Editing a minibinder against the thioesterase THEM4

This site on acyl-coenzyme A thioesterase THEM4, from Bacteria division WOR-3, poses a mixed chemical problem. An exposed strand carries both charged and nonpolar side chains, and beside it lie several loops and a helix that begins with glycines. A binder has to cover this uneven surface while compensating the polar groups it takes out of water.

Target sequence: MPVKNSGNCFACGPNNEHGLRLDIRPNTEGVEFVFTPPARFQGWDGIVHGGIVSTLLDELIAWACSDRGFEAVTGELVVRFRKPLPVGRPVRGIGRIVREKGRLLVGESRLLDEAGETIAEAGGKMMKA

Starting 64-residue binder: EEILSFDQLAPLDSEVRFIGAPSALLLALASNGNPLPDFRAKAKAKGKDYEGYFKDGDLYFREE

Computed backbone of the complex, before any changes:
Amino acid sequence: MPVKNSGNCFACGPNNEHGLRLDIRPNTEGVEFVFTPPARFQGWDGIVHGGIVSTLLDELIAWACSDRGFEAVTGELVVRFRKPLPVGRPVRGIGRIVREKGRLLVGESRLLDEAGETIAEAGGKMMKA
Amino acid sequence: EEILSFDQLAPLDSEVRFIGAPSALLLALASNGNPLPDFRAKAKAKGKDYEGYFKDGDLYFREE
């Protein structure tokens, strides 16, 4: 059974400084991924470090910008932490652009657990390059 | 003056505002290095405001 490589390979591009190797794909509203965080991403007692949670949310918005044809830089990101993200459990990420005004792109992103409940969410102000 | 780690923020229905990309935090953690000078983080939790700072290769939040 063939394994398709994602056309959005972070390992090959300048934005690979994150080292997360996410397989982000377009959907009807923006972009999405499913990702099972390995234990090396933990901060405390099997819980994914908040910095990694924040970077996942930022990447979803950045990729949503790219999906619309824009390279953009994060100016501001506001993250709401609702509950811990355990290592070793799948998480679904969703990102989309909700507003465009001149060089500004406003995006939203969310991480969902296996039951579809929000682990964390973000709003971002992105500036077109 | 209260100090919170990221691990303490997750169960608090908290908010963190980053100036710049949070990947700068991951880069500092991976290099065992100092925070970038232009990176800033602020948090709101428990009805209070906190300013982010680095300690022992991780990000903490000190009550303002």

All structures here are modelled, and every verdict on binding is predicted from the modelled interface rather than measured.

Trial 1 applies F6N/S14N to the starting design, the first parent. Phe6, in the binder's first helix, rests against target His49, Gly50, Gly51 and Phe81, while Ser14, in its second strand, shares a backbone hydrogen bond with target Phe81. Predicted affinity falls sharply. No reliable bound arrangement emerges, plausibly because a small amide cannot replace the ring, though the edits are not separated.

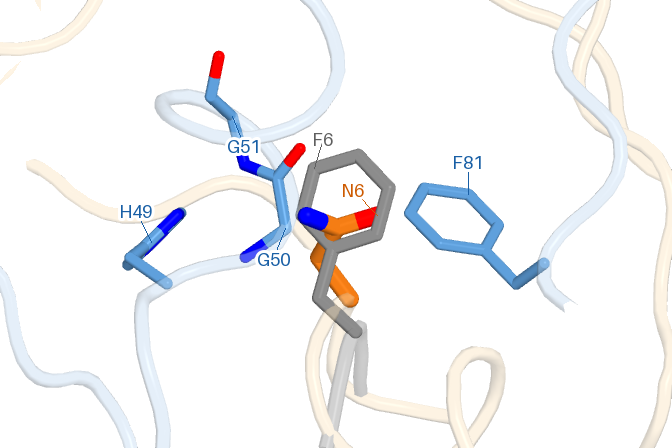
F6N beside target His49, Gly50, Gly51 and Phe81, with the old side chain gray, the new one orange and target residues blue. Only one of the repeated predictions is pictured each time, with dashes for its possible hydrogen bonds; some don't hold up in repeat predictions, and the text doesn't count them.

Trial 2 is V16E/F18N/A21G. On the binder strand, Val16 pairs with target Val79 and touches Phe81; Phe18 pairs with target Leu77 and covers Ser54, Leu77 and Val79. Loop residue Ala21 grazes target Asp58 and Thr74. The variant badly underperforms in silico and cannot be placed with confidence. Burying polar groups against a largely nonpolar patch is the likely cost.

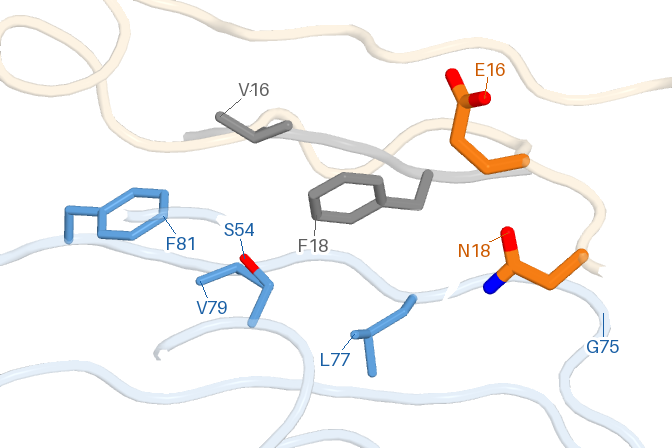
F18N and V16E, overlaid on the parent's pose, near target Ser54, Leu77, Val79 and Phe81.

Trial 3, F6A/S14T, changes the ring over the target's glycines and the backbone partner of target Phe81. The pair is expected to hurt greatly, leaving the binding mode uncertain. Alanine is nonpolar, so greasiness without bulk may be insufficient at position 6.

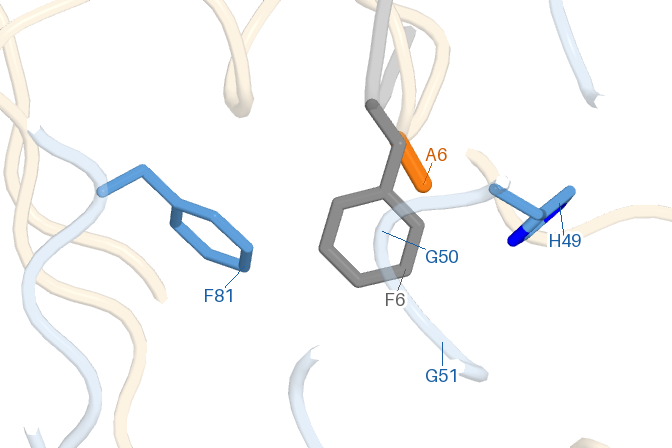
F6A with target His49, Gly50, Gly51 and Phe81.

Trial 4 makes D13E/L26I. Loop residue Asp13 forms salt bridges with target Arg80 and Arg82, and Leu26, in the binder's second helix, touches target Gly51, Ile52 and Thr55. Predicted affinity is essentially unchanged, and the parent stays. Glu13 keeps only Arg82 and Ile26 only Thr55, with some contacts lost elsewhere. Conserving charge and nonpolar character may be enough here.

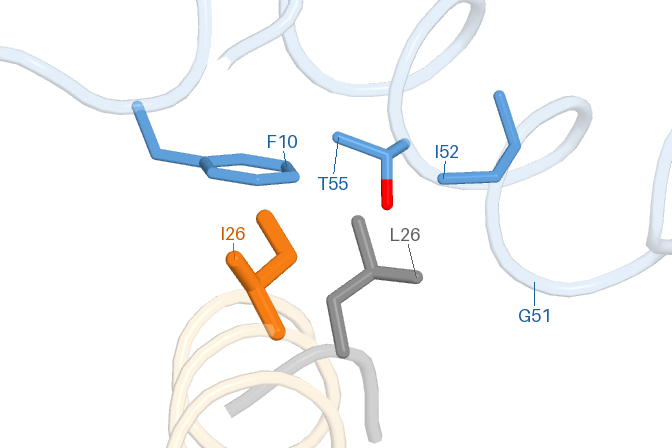
L26I with target Phe10, Gly51, Ile52 and Thr55.

Trial 5 is A10I/E15Q/F18V. First-helix Ala10 touches target Pro84, strand residue Glu15 touches target Val78 and pairs its charge with Arg80, and Phe18 covers target Ser54, Leu77 and Val79. The variant underperforms in silico. Ile10 adds target Phe81, but Gln15 loses Arg80 and Val18 keeps only its backbone bond. The losses along the strand probably outweigh the gain.

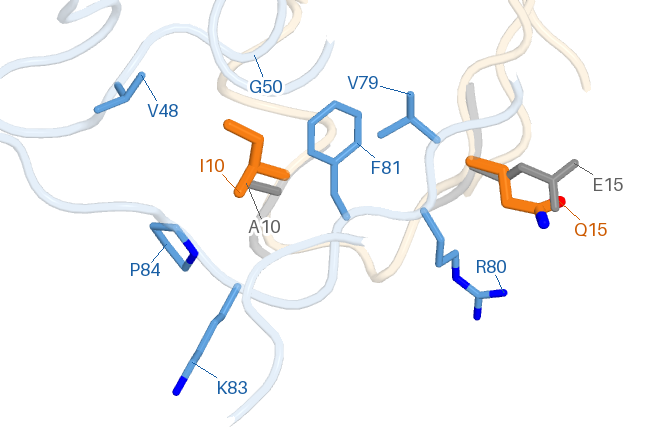
A10I and E15Q near target Val79, Arg80, Phe81 and Pro84.

Trial 6 combines F6P/R17L/G20A. Besides the Phe6 ring, it alters strand residue Arg17, which touches target Val78 and forms a salt bridge with Glu76, and loop residue Gly20, backbone-bonded to target Gly75. Predicted affinity drops steeply, with no dependable pose. The missing ring, proline's strain on a helix and the lost charge could each contribute.

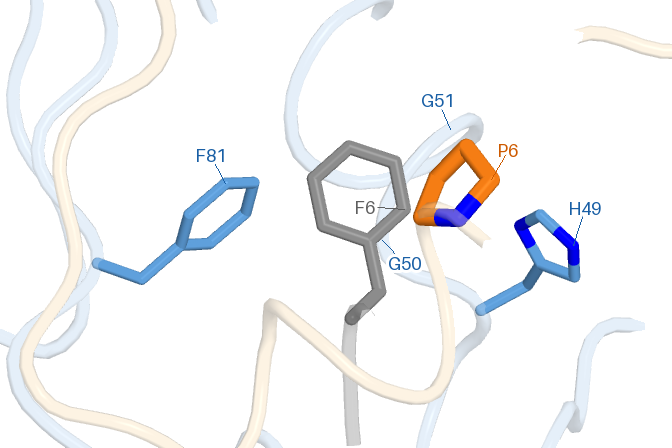
F6P beside target His49, Gly50, Gly51 and Phe81.

Trial 7, E15Y/R17Y, replaces the binder's charged partners for target Arg80 and Glu76, both also touching target Val78. This is expected to hurt severely. The complex is too uncertain to show contacts, but tyrosines presumably suit this charged face poorly.

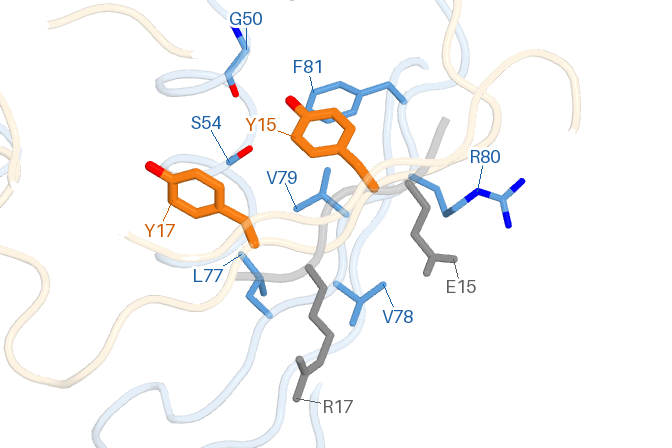
E15Y and R17Y, overlaid on the parent's pose, along target Leu77 to Phe81.

Trial 8 is P11Q/Y53F, in the binder's first helix and fourth strand. Neither old residue has a steady target contact. Predicted affinity rises, and the variant becomes the parent. The new residues also lack steady contacts, while binder Ala10 shifts from target Pro84 to Phe81 and polar links to target Arg82 and His49 disappear. These contacts do not explain the gain; removing proline may steady the helix.

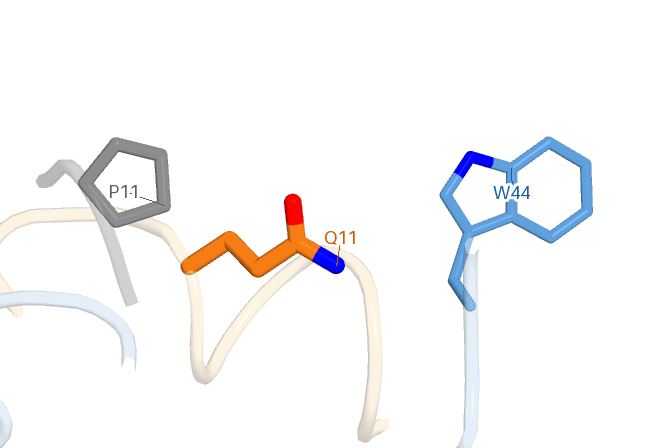
P11Q shown with target Trp44.

Trial 9 makes F18L/I19L on the binder strand. Phe18 covers target Ser54, Leu77 and Val79, whereas Ile19 only brushes target Gly75 and Glu76. The variant outperforms the parent in silico and replaces it. Leu18 retains only Leu77, backbone bond included, and Leu19 settles against Glu76. Binder Gln11 reaches target Ile47, while Gly20 loses its bond to target Gly75. The benefit may come from Leu19 or from the broader shift in packing.

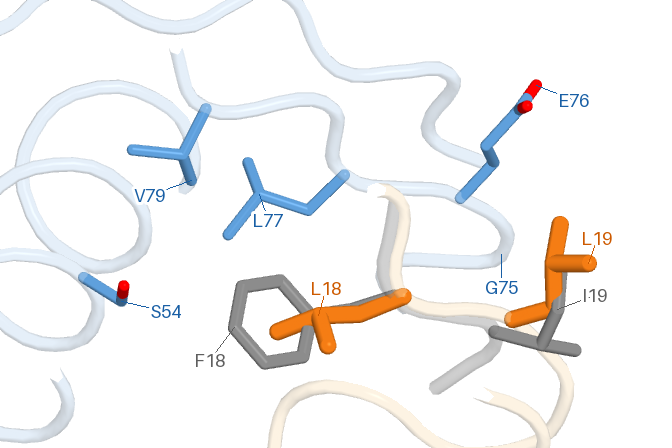
F18L and I19L with target Ser54, Gly75, Glu76, Leu77 and Val79.

Trial 10 is F6R/E15R/G20S. Phe6 covers the target's helix glycines, Glu15 lies against target Val78 and Arg80, and Gly20 now skims target Thr74 and Gly75. Predicted affinity falls a long way, and no clear pose remains. Arginine is probably costly to bury at position 6, and at 15 it may repel target Arg80.

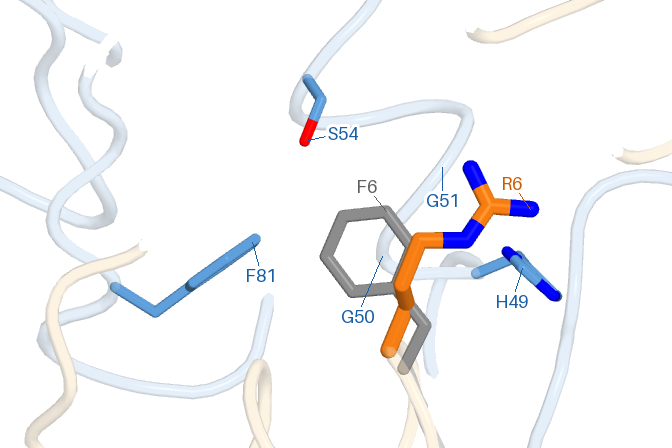
F6R with target His49, Gly50, Gly51, Ser54 and Phe81.

Trial 11, F6W/D7E, edits that same ring and its helix neighbour Asp7, which touches target Gly43. The pair is expected to hurt. Trp6 keeps the glycines and Phe81 but loses target His49, while Glu7 adds target Trp44 and a hydrogen bond to His49. Binder Gln11 and Leu26 lose target Ile47 and Gly51 respectively, suggesting that the larger side chains displace the binder.

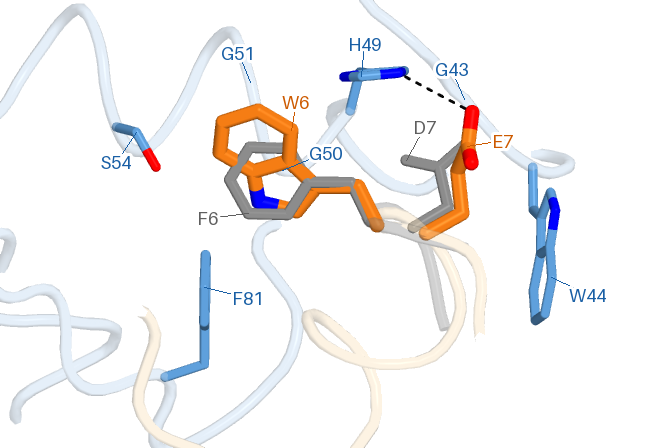
F6W and D7E near target Gly43, Trp44, His49, Gly50, Gly51 and Phe81.

Trial 12 is Q8L/V16N/S23N. First-helix Gln8 has no steady partner, Val16 meets target Val79 and Phe81, and second-helix Ser23 hydrogen-bonds to target Asp58 and Thr74. The design heavily underperforms in silico, without a trustworthy placement. Polarity at position 16 is again a suspect, as is disturbing the serine's bonds.

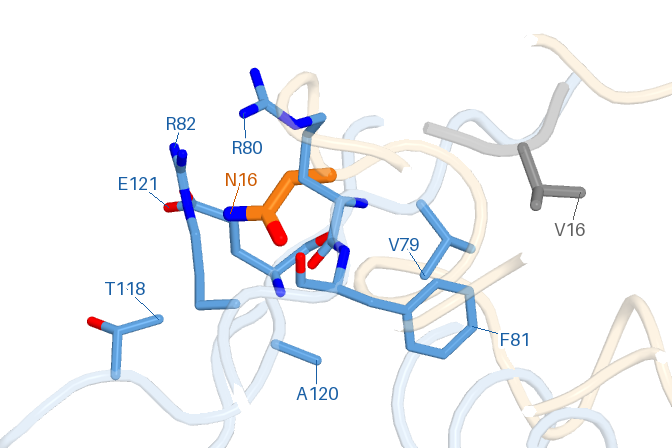
V16N, overlaid on the parent's pose, near target Val79, Arg80, Phe81 and Arg82.

Trial 13 makes P22A/L27R in the second helix. Pro22 sits against target Thr74, Gly75 and Glu76, and Leu27 against target Phe10. A large fall in predicted affinity follows. Ala22 keeps only Thr74 and Arg27 hardly reaches Phe10. Although binder Leu26 gains target Thr55, lost nonpolar packing probably dominates.

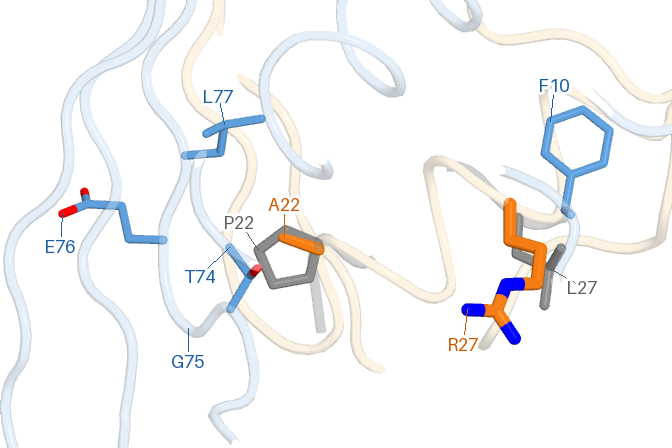
P22A and L27R with target Phe10, Thr74, Gly75, Glu76 and Leu77.

Trial 14 is A10I/V16A/G20V. Ala10 and Val16 both touch target Phe81, and Gly20 lies lightly on target Thr74 and Gly75. Together the edits are expected to hurt badly, and the pose is unresolved. Alanine may leave a gap at position 16, and valine may strain the glycine loop.

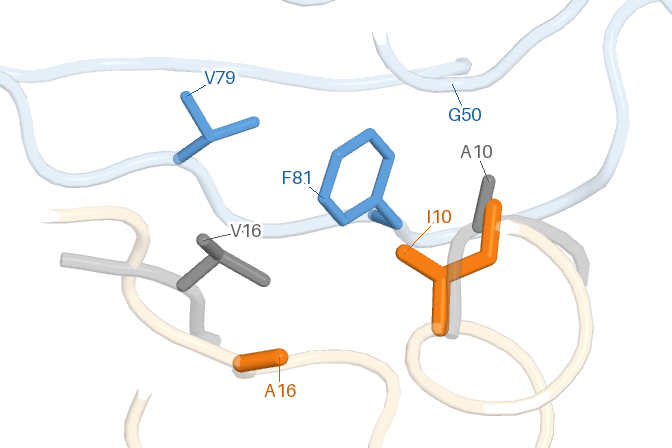
V16A and A10I with target Gly50, Val79 and Phe81.

Trial 15 makes L26N/D58N. Leu26 now touches target Gly51, Ser54 and Asp58, while the binder's own Asp58, in its fifth strand, grazes target His49. Predicted affinity falls sharply. Neither asparagine holds a steady contact, and binder Ser23 loses its bond to target Asp58. Since isoleucine is tolerated in trial 4, position 26 seems to need a nonpolar side chain.

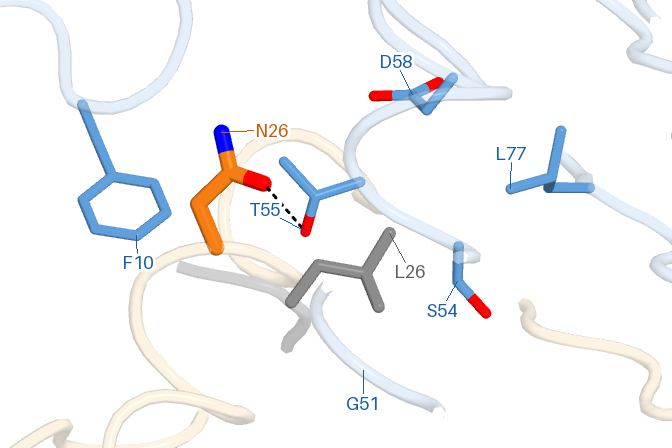
L26N near target Gly51, Ser54, Thr55 and Asp58.

Trial 16 is Q11L/L18F/L29I. Gln11 touches target Ile47, Leu18 pairs with target Leu77, and second-helix Leu29 brushes target Gly51. The variant underperforms in silico by a wide margin. Leu11 moves to target Trp44 and Pro84, Phe18 regains target Ser54 and Val79, and Ile29 has no steady partner. Binder Pro22 trades target Thr74, Gly75 and Glu76 for Ser54 and Asp58. That shift may matter, but the contacts give no clear cause.

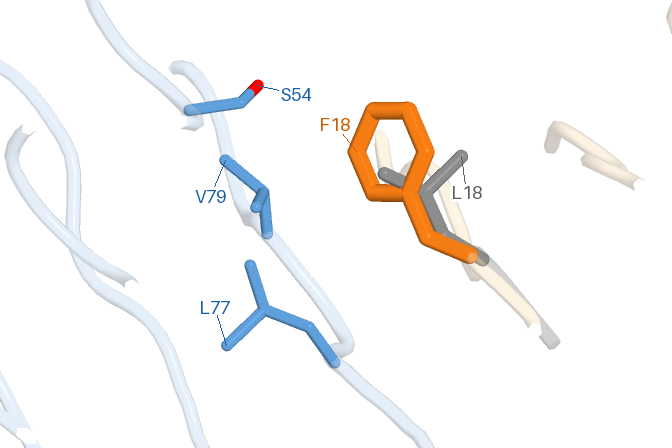
L18F with target Ser54, Leu77 and Val79.

Trial 17, V16M/R17E, edits the valine against target Phe81 and the arginine bridging to target Glu76. Predicted affinity plunges, and no convincing complex forms. Glu17 would face a like charge, and methionine may be too long for the valine's space.

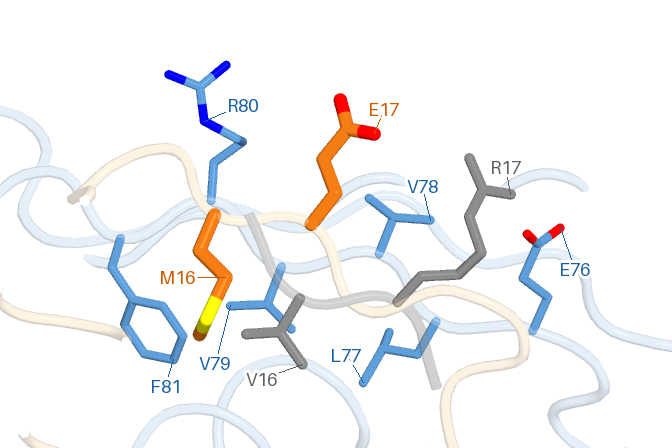
V16M and R17E, overlaid on the parent's pose, along target Glu76 to Phe81.

Trial 18 is D7N/L18F/A21H. Asp7 touches target Gly43, Leu18 meets target Leu77, and loop residue Ala21 has no steady contact. The variant outperforms the parent in silico and is carried forward. Asn7 spans target Gly43, Trp44 and His49, Phe18 recovers target Ser54 and Val79, and His21 finds no steady partner. Binder Phe6 loses target His49, and Leu26 loses target Gly51. Wider coverage by Asn7 and Phe18 may help, but L18F also appears in trial 16 and cannot take the credit alone.

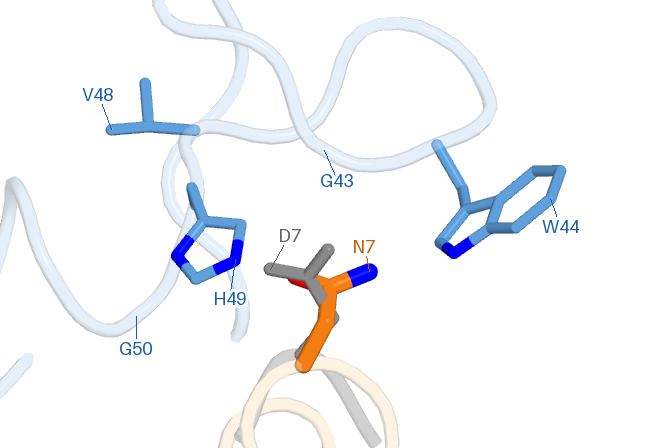
D7N with target Gly43, Trp44, Val48, His49 and Gly50.

This design is the overall best, with predicted affinity far above that of the start. It carries D7N/P11Q/I19L/A21H/Y53F, with position 18 back at phenylalanine.

Final sequence: EEILSFNQLAQLDSEVRFLGHPSALLLALASNGNPLPDFRAKAKAKGKDYEGFFKDGDLYFREE

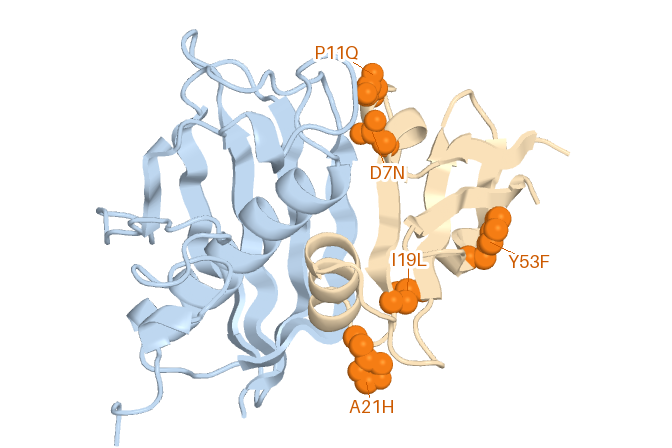
The final complex, with the target pale blue, the binder pale orange and side chains that differ from the start as orange spheres.

The predictions favor a binder that extends the target's sheet, with Ser14, Val16 and Phe18 making backbone bonds to target Phe81, Val79 and Leu77. On the nonpolar face they favor a compact valine at 16 and phenylalanine or leucine at 18. On the charged face they favor complementary partners: Arg17 for target Glu76, and acids at 13 and 15 near target Arg80.

Around that strand, the preferred binder lays Phe6 over target Gly50, Gly51 and Phe81, where the glycines leave room for a flat ring. It also sets Asn7 against the target's Trp44 loop, Pro22 against target Thr74 to Leu77, Ser23 within hydrogen-bonding reach of target Asp58 and Thr74, and a nonpolar residue at 26 against the target helix.

Because the edits come in groups, these preferences are inferences. The predictions argue against replacing Phe6 or Val16, removing the positive charge at 17, or putting polar residues at 18 or 26. They also suggest looking beyond the contact surface, since edits that touch nothing directly can still raise predicted affinity.